User: The target is a segment of human CEMIP (UniProt Q8WUJ3): NDFAYIEVDGKKYPSSEDGIQVVVIDGNQGRVVSHTSFRNSILQGIPWQLFNYVATIPDNSIVLMASKGRYVSRGPWTRVLEKLGADRGLKLKEQMAFVGFKGSFRPIWVTLDTEDHKAKIFQVVPIPVVKKKKL

The starting nanobody, numbered sequentially along its chain, is: QVQLVESGGGLVQPGGSLRLSCAASGFTFSSYWMTWVRQAPGKGPEWIATIYSGGETMRDDSTKGRFTISRDNAKNTLYLQMTSLKPEDTALYYCARGFDEWSPFDYRGPGTQVTVSS

Backbone model:
């Protein structure tokens, strides 16, 4: 299934290219401040664009990620998930959905779902933002 | 200054073996994760393997069992052991330094050419 989007408070953020889509939410106000996609060619080599993007995300941000189509599920880029709160050493399957956090602590709502057919997270974060992720 | 210098490439017959080396200087090698990447003519860069500062490794499935990444922190050297080489492995092989937190890969070497041909 290559249908993928991220939904925040009823607004959908689709992606048109295979790879990873990212939505950043300001954790103080609960507003989406960025929506970006990283196609497979960026993920497969040395992922300068992705690393630089993540490095510039402000602290106290909620970071949503979702796979689209057949994405690059291995390689150095996957370390970004650990930096945003995922458990170390997890192997990604053919689909992934992730709710992460940029900051000095790991909130309990940080969640990674990775499956071969469909990955999905529905999450309410305590800042006044409702997030849905559906593949 | 940060330097990465690859060596050990060359012409090899199919089925052969090579060990590539990447000599590092100008930084605390043991604190950085290190990566091998290759690029064949007319193609984009292809990730091969990464070794983290703690010694854990991650490899691309397509080369699993043939290519092994390792490091010697005492010698500031990264290695790639290649076996069962195929003509499809012909490429420029280079190492790259990763940063320990949010930094992108910031340095790479000039690479060493591997040519697999009879």
């Amino acid at each position: 299934n290559d249908f993928a989007y991220i939904e925040v408070d009823g607004k959908k953020y689709p992606s048109s290219e295979d790879g990873i889509q990212v939505v950043v939410i300001d954790g103080n106000q609960g507003r989406v401040v960025s929506h970006t996609s990283f196609r497979n060619s960026i993920l497969q080599g040395i992922p300068w664009q992705l690393f630089n993007y993540v490095a510039t995300i402000p602290d106290n941000s909620i970071v949503l990620m979702a796979s689209k189509g057949r994405y690059v599920s291995r390689g150095p880029w996957t370390r970004v998930l650990e930096k945003l709160g995922a458990d170390r050493g997890l192997k990604l399957k053919e689909q992934m959905a992730f709710v992460g956090f940029k900051g000095s602590f790991r909130p309990i709502w940080v969640t990674l779902d990775t499956e071969d057919h469909k990955a999905k997270i529905f999450q309410v974060v305590p800042i006044p933002v409702v997030k849905k992720k559906k593949l | 200054q940060v330097q990465l210098v690859e060596s050990g490439g060359g012409l090899v017959q199919p089925g052969g073996s090579l060990r590539l080396s990447c000599a590092a200087s100008g930084f605390t090698f043991s604190s950085y994760w290190m990566t091998w990447v290759r690029q064949a003519p007319g193609k984009g860069p292809e990730w091969i393997a990464t070794i983290y500062s703690g010694g854990e490794t991650m490899r691309d499935d397509s080369t699993k069992g043939r290519f092994t990444i390792s490091r010697d922190n005492a010698k500031n050297t990264l290695y790639l052991q290649m076996t069962s080489l195929k003509p499809e492995d012909t490429a420029l092989y280079y190492c790259a330094r990763g940063f320990d937190e949010w930094s992108p890969f910031d340095y790479r070497g000039p690479g060493t050419q591997v040519t697999v041909s009879s």

Advisor: Every structure and binding effect here is computed rather than measured.

User: The first trial gives the binder aspartate in place of both Ser31 and Trp33, and tyrosine in place of Thr50. I only have budget for improvements. Does it qualify?

Advisor: It doesn't; predicted binding stays equally poor. Neither version docks convincingly, so there are no contacts to compare. The starting design remains the running best.

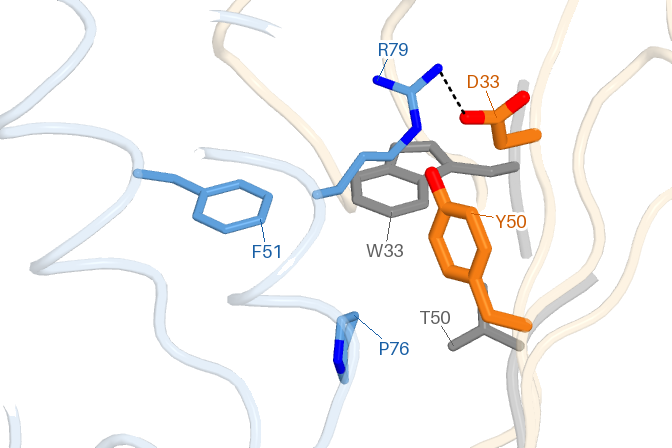
Aspartate in place of Trp33 and tyrosine in place of Thr50, old side chains gray and new orange, with target Phe51, Pro76 and Arg79 in blue. Each close-up shows one of several predicted models, with close polar atoms joined by dashes; the text counts only contacts that most of the models share.

User: What verdict would you give aspartate in place of Tyr52, in CDR2?

Advisor: Neutral; predicted binding is just as poor. The binder still finds no reliable position, and the swap is dropped.

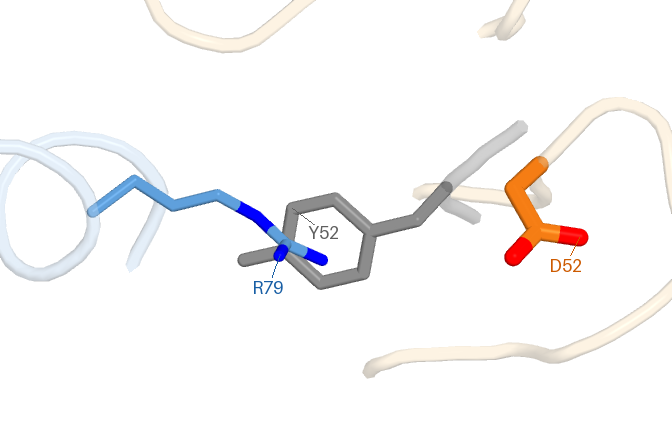
Aspartate in place of Tyr52, with target Arg79.

User: With aspartate in place of Ser53 in CDR2 and tyrosine in place of Pro104 in CDR3, would the binder hold on more firmly?

Advisor: No, about as weakly as before, by prediction. No dependable interface emerges, so the starting design stays.

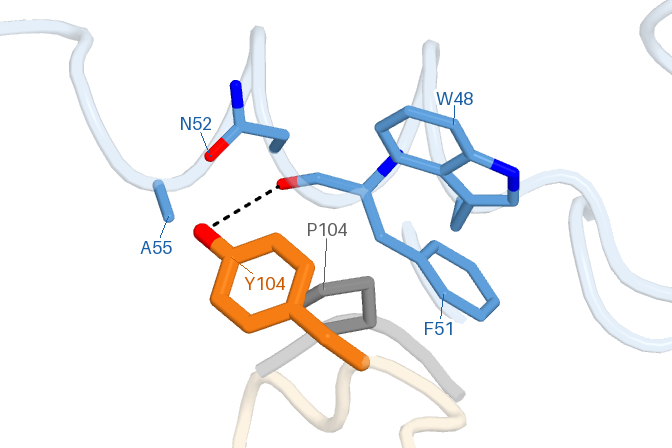
Tyrosine in place of Pro104, with target Trp48, Phe51, Asn52 and Ala55.

User: If we put aspartate in place of Trp33, tyrosine in place of Thr50 and aspartate in place of Glu56, do we lose affinity?

Advisor: No, we gain predicted affinity, and this becomes the running best. The binder now docks, with CDR1's Asp33 forming a salt bridge to target Arg79. In CDR2, Tyr50 rests against target Pro76 and Arg79, and Asp56 pairs with target Arg88.

The swaps at 33 and 50 bring no gain in the first trial, so the difference lies in adding Asp56, keeping Ser31, or both. The shorter acid at 56 may position its charge better.

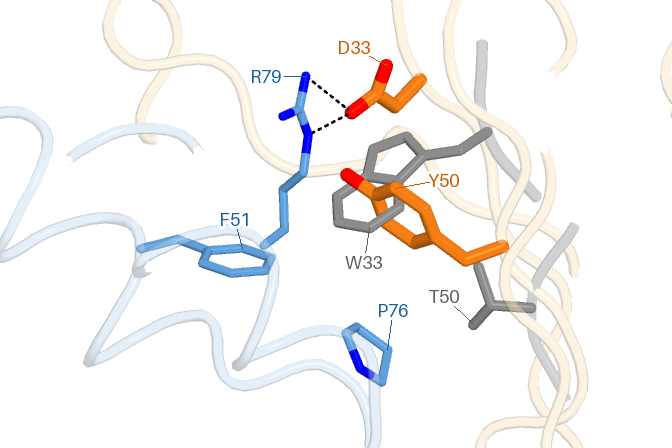
Aspartate in place of Trp33 and tyrosine in place of Thr50, with target Phe51, Pro76 and Arg79.

User: Tell me plainly whether serine in place of Gly54, tryptophan in place of Phe99 and tyrosine in place of Pro104 help or harm.

Advisor: Neither, really; predicted binding is about level, and the running best stands. In CDR3, Phe99 touches target Phe51, Arg79 and Lys83; the larger Trp99 gives up Arg79 but reaches Val54, Ala55 and Val80. Binder Ser54 adds a hydrogen bond to target Arg88, while Tyr104 loses proline's packing and backbone hydrogen bond with target Asn52. The binder also shifts, and the gains and losses may cancel.

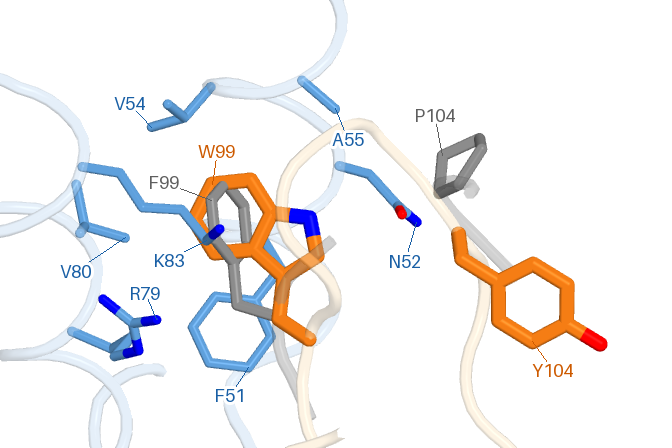
Tryptophan in place of Phe99 and tyrosine in place of Pro104, with target Phe51, Asn52, Val54, Ala55 and Val80.

User: Does tryptophan in place of Tyr52, with leucine in place of Met58, earn a place in my budget?

Advisor: It doesn't; predicted binding goes down, and both are dropped. In the running best, Tyr52 lies against target Arg79, Glu82 and Arg88 and hydrogen-bonds to Glu82, while binder Met58 touches target Gly75. The variant has no reliable placement. Tryptophan's bulk and lack of a hydroxyl could be responsible, but so could the branched leucine.

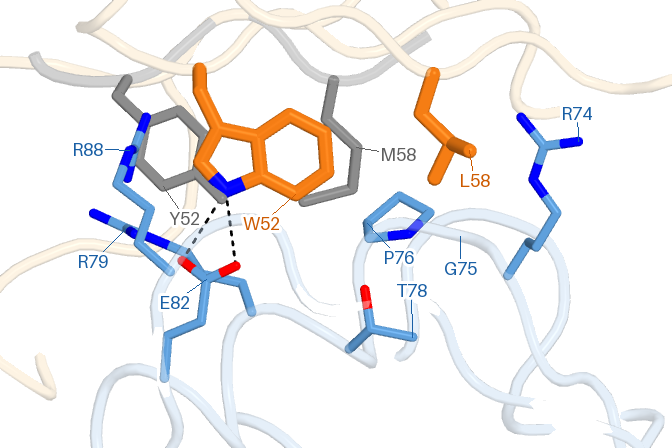
Tryptophan in place of Tyr52 and leucine in place of Met58, with target Gly75, Arg79, Glu82 and Arg88.

User: What is your verdict on serine in place of both Gly54 and Asp100, tryptophan in place of Phe99, tyrosine in place of Pro104 and histidine in place of Phe105?

Advisor: Favourable; predicted binding goes up, making this the running best. Trp99 keeps phenylalanine's contacts with target Phe51, Arg79 and Lys83 and adds the hydrophobic Val54, Ala55 and Val80. The other new residues at most graze the target.

Only Ser100 and His105 distinguish this from the earlier Trp99 trial. Their contacts don't explain the gain, though one or both may help CDR3 seat the larger ring.

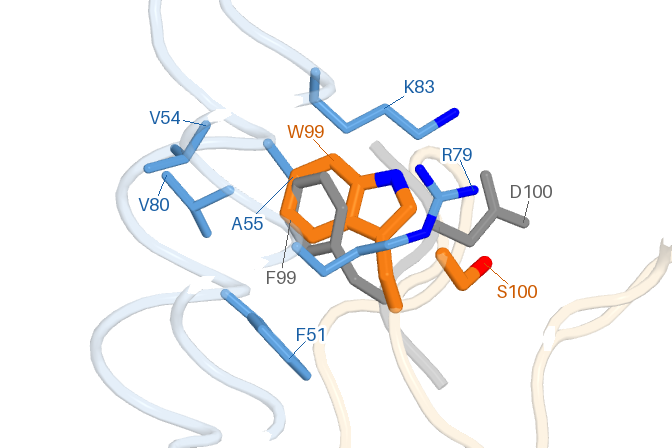
Tryptophan in place of Phe99 and serine in place of Asp100, with target Phe51, Val54, Ala55, Arg79, Val80 and Lys83.

User: Would arginine in place of Trp99 and leucine in place of Ser100 give a firmer hold?

Advisor: No, a far weaker predicted hold, with no convincing docking, so neither is kept. Binder Ser100 only brushes target Ala55, whereas Trp99 covers a largely hydrophobic patch. A positive charge there, beside target Arg79 and Lys83, is the likelier cause, though the swaps aren't separated.

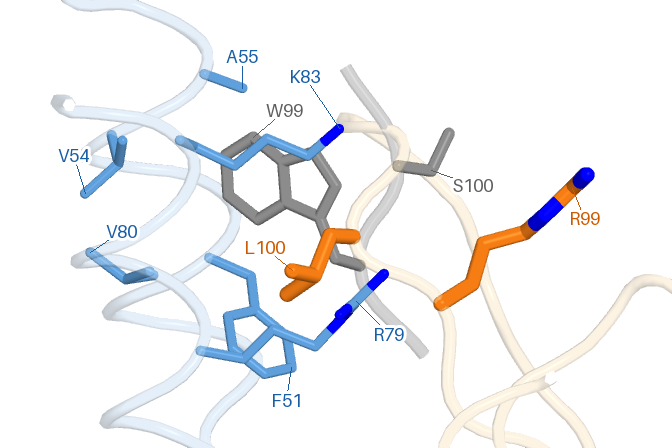
Arginine in place of Trp99 and leucine in place of Ser100, with target Phe51, Ala55, Arg79 and Lys83.

User: If we put tryptophan in place of Gly98 and threonine in place of Tyr104, do we lose affinity?

Advisor: Yes, predicted affinity falls sharply, and the running best stays. Beforehand, binder Gly98 just grazes target Phe51, and binder Tyr104 grazes target Asn52 and Ala55; afterwards, no trustworthy complex forms. Such light contacts explain little. There may be no room for tryptophan, or CDR3 may need glycine's flexibility.

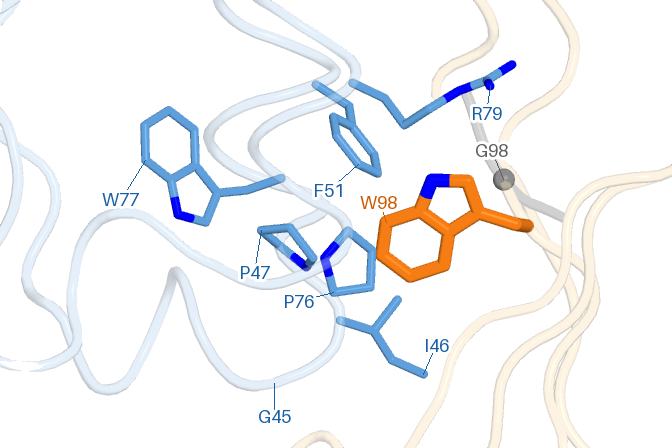
Tryptophan in place of Gly98, with target Ile46, Phe51, Pro76 and Arg79.

User: Plainly, do isoleucine in place of Thr35, aspartate in place of Ser53 and lysine in place of Trp102 help or harm?

Advisor: They help slightly in the prediction, and join the running best. In CDR1, Ile35 keeps threonine's contact with target Ile46 and adds Pro76, plausibly suiting that nonpolar surface better. Binder Asp53 and Lys102, at previously unengaged positions, skim target Arg79 and Ala55 respectively. Elsewhere, binder Glu101 gains a salt bridge to target Lys83. No single swap can take the credit.

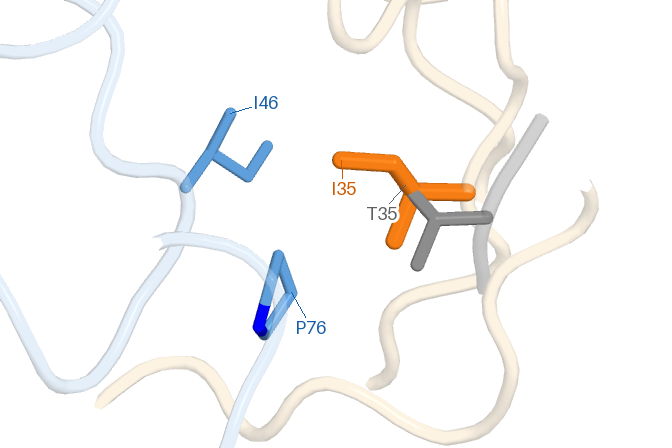
Isoleucine in place of Thr35, with target Ile46 and Pro76.

User: Does glutamine in place of both Tyr50 and Tyr52, with aspartate in place of Arg59, qualify for my budget?

Advisor: It doesn't; predicted binding is flat, so none is kept. Gln50 retains target Pro76 but loses Arg79. Gln52 trades tyrosine's hydrogen bond with target Glu82 for bonds to Arg79 and Arg88. Binder Asp59 adds a backbone hydrogen bond to target Arg74. The new polar contacts may offset the lost aromatic packing.

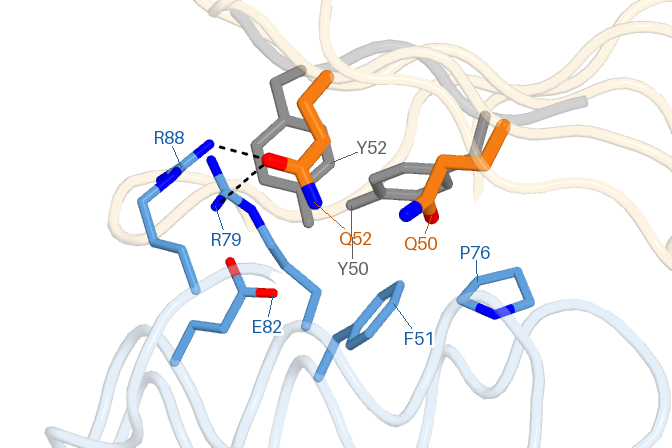
Glutamine in place of Tyr50 and Tyr52, with target Pro76, Arg79, Glu82 and Arg88.

User: How would you judge aspartate in place of Ser31, histidine in place of Tyr32, methionine in place of Ile35 and glutamate in place of Asp53?

Advisor: Mildly favourable; predicted binding edges up, giving a new running best. Glu53 forms a salt bridge with target Arg79, which the shorter aspartate scarcely reaches. Met35 keeps the contacts with target Ile46 and Pro76, and binder positions 31 and 32 still make no steady contact. Binder Arg97 and Arg108 engage target Trp48 as binder Tyr104 releases it. The salt bridge plausibly contributes, but its effect isn't isolated.

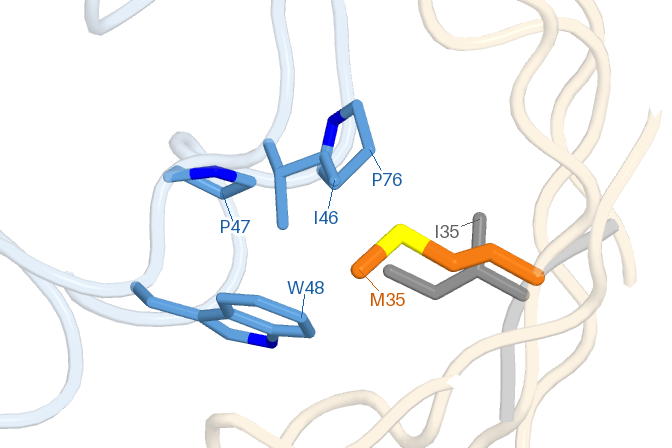
Methionine in place of Ile35, with target Ile46, Trp48 and Pro76.

User: Would glutamine in place of Tyr50, valine in place of Tyr52 and tryptophan in place of Tyr107 tighten the hold?

Advisor: No, the predicted hold is far weaker, and the swaps are dropped. Val52 touches target Arg79 but loses Glu82 and Arg88, hydrogen bond included. Gln50 still meets target Pro76, and CDR3's Trp107, like tyrosine, only brushes target Trp48. Binder Met58 also loses target Gly75 and Pro76. Since Gln50 is tolerated earlier alongside Gln52, suspicion falls on the short, nonpolar valine, without clearing Trp107.

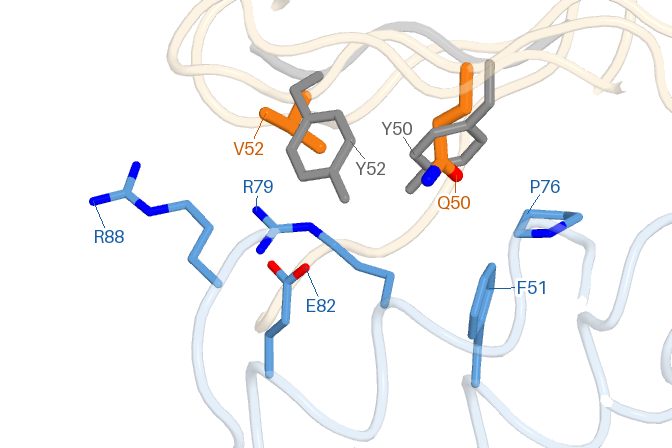
Valine in place of Tyr52 and glutamine in place of Tyr50, with target Pro76, Arg79, Glu82 and Arg88.

User: Do we lose affinity with glutamate in place of Trp99?

Advisor: Yes, predicted affinity falls, so Trp99 stays. Glu99 still touches target Phe51, Arg79 and Lys83, even forming a salt bridge with Lys83, but loses Val54, Ala55 and Val80. Binder Arg97 and Arg108 also let go of target Trp48. The charge pair apparently cannot replace the ring's hydrophobic coverage.

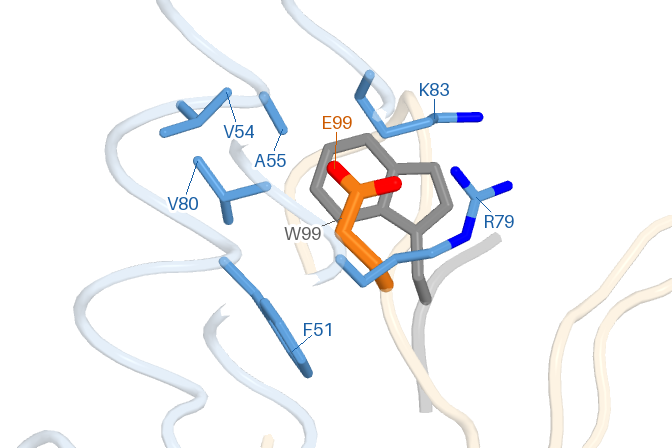
Glutamate in place of Trp99, with target Phe51, Val54, Ala55, Val80 and Lys83.

User: Which design is best overall?

Advisor: The one from the twelfth trial: QVQLVESGGGLVQPGGSLRLSCAASGFTFSDHDMMWVRQAPGKGPEWIAYIYESGDTMRDDSTKGRFTISRDNAKNTLYLQMTSLKPEDTALYYCARGWSEKSYHDYRGPGTQVTVSS

It is predicted to bind far better than the start, with moderate confidence in its modelled interface.

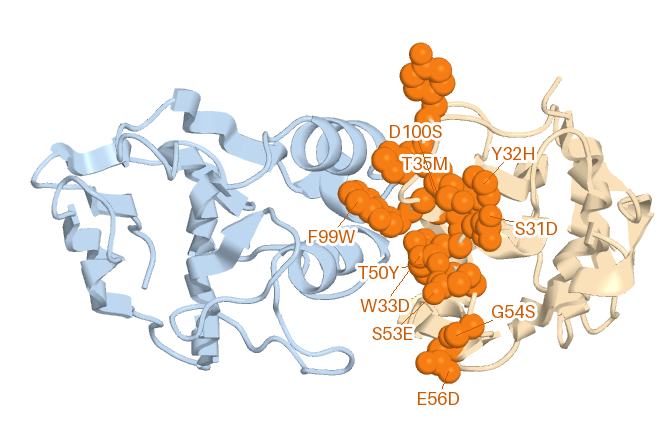
The whole final complex, target pale blue and binder pale orange, with side chains that differ from the start as orange spheres.

User: What does this target want from a binder?

Advisor: The predictions favour acids facing its basic residues: binder Asp33 and Glu53 at target Arg79, Asp56 at target Arg88, Glu101 at target Lys83, and framework Asp61 at target Arg74.

They also favour a large aromatic at binder position 99, where tryptophan covers target Phe51, Val54, Ala55 and Val80. Nonpolar or aromatic side chains at binder positions 35, 37, 47, 50 and 58 cover the surface around target Ile46, Gly75 and Pro76. Binder position 52 seems to need reach and hydrogen bonding, as tyrosine or glutamine provides.

They argue against charge at binder position 99 and, less certainly because those swaps come in groups, against bulk at 98 and valine or tryptophan at 52.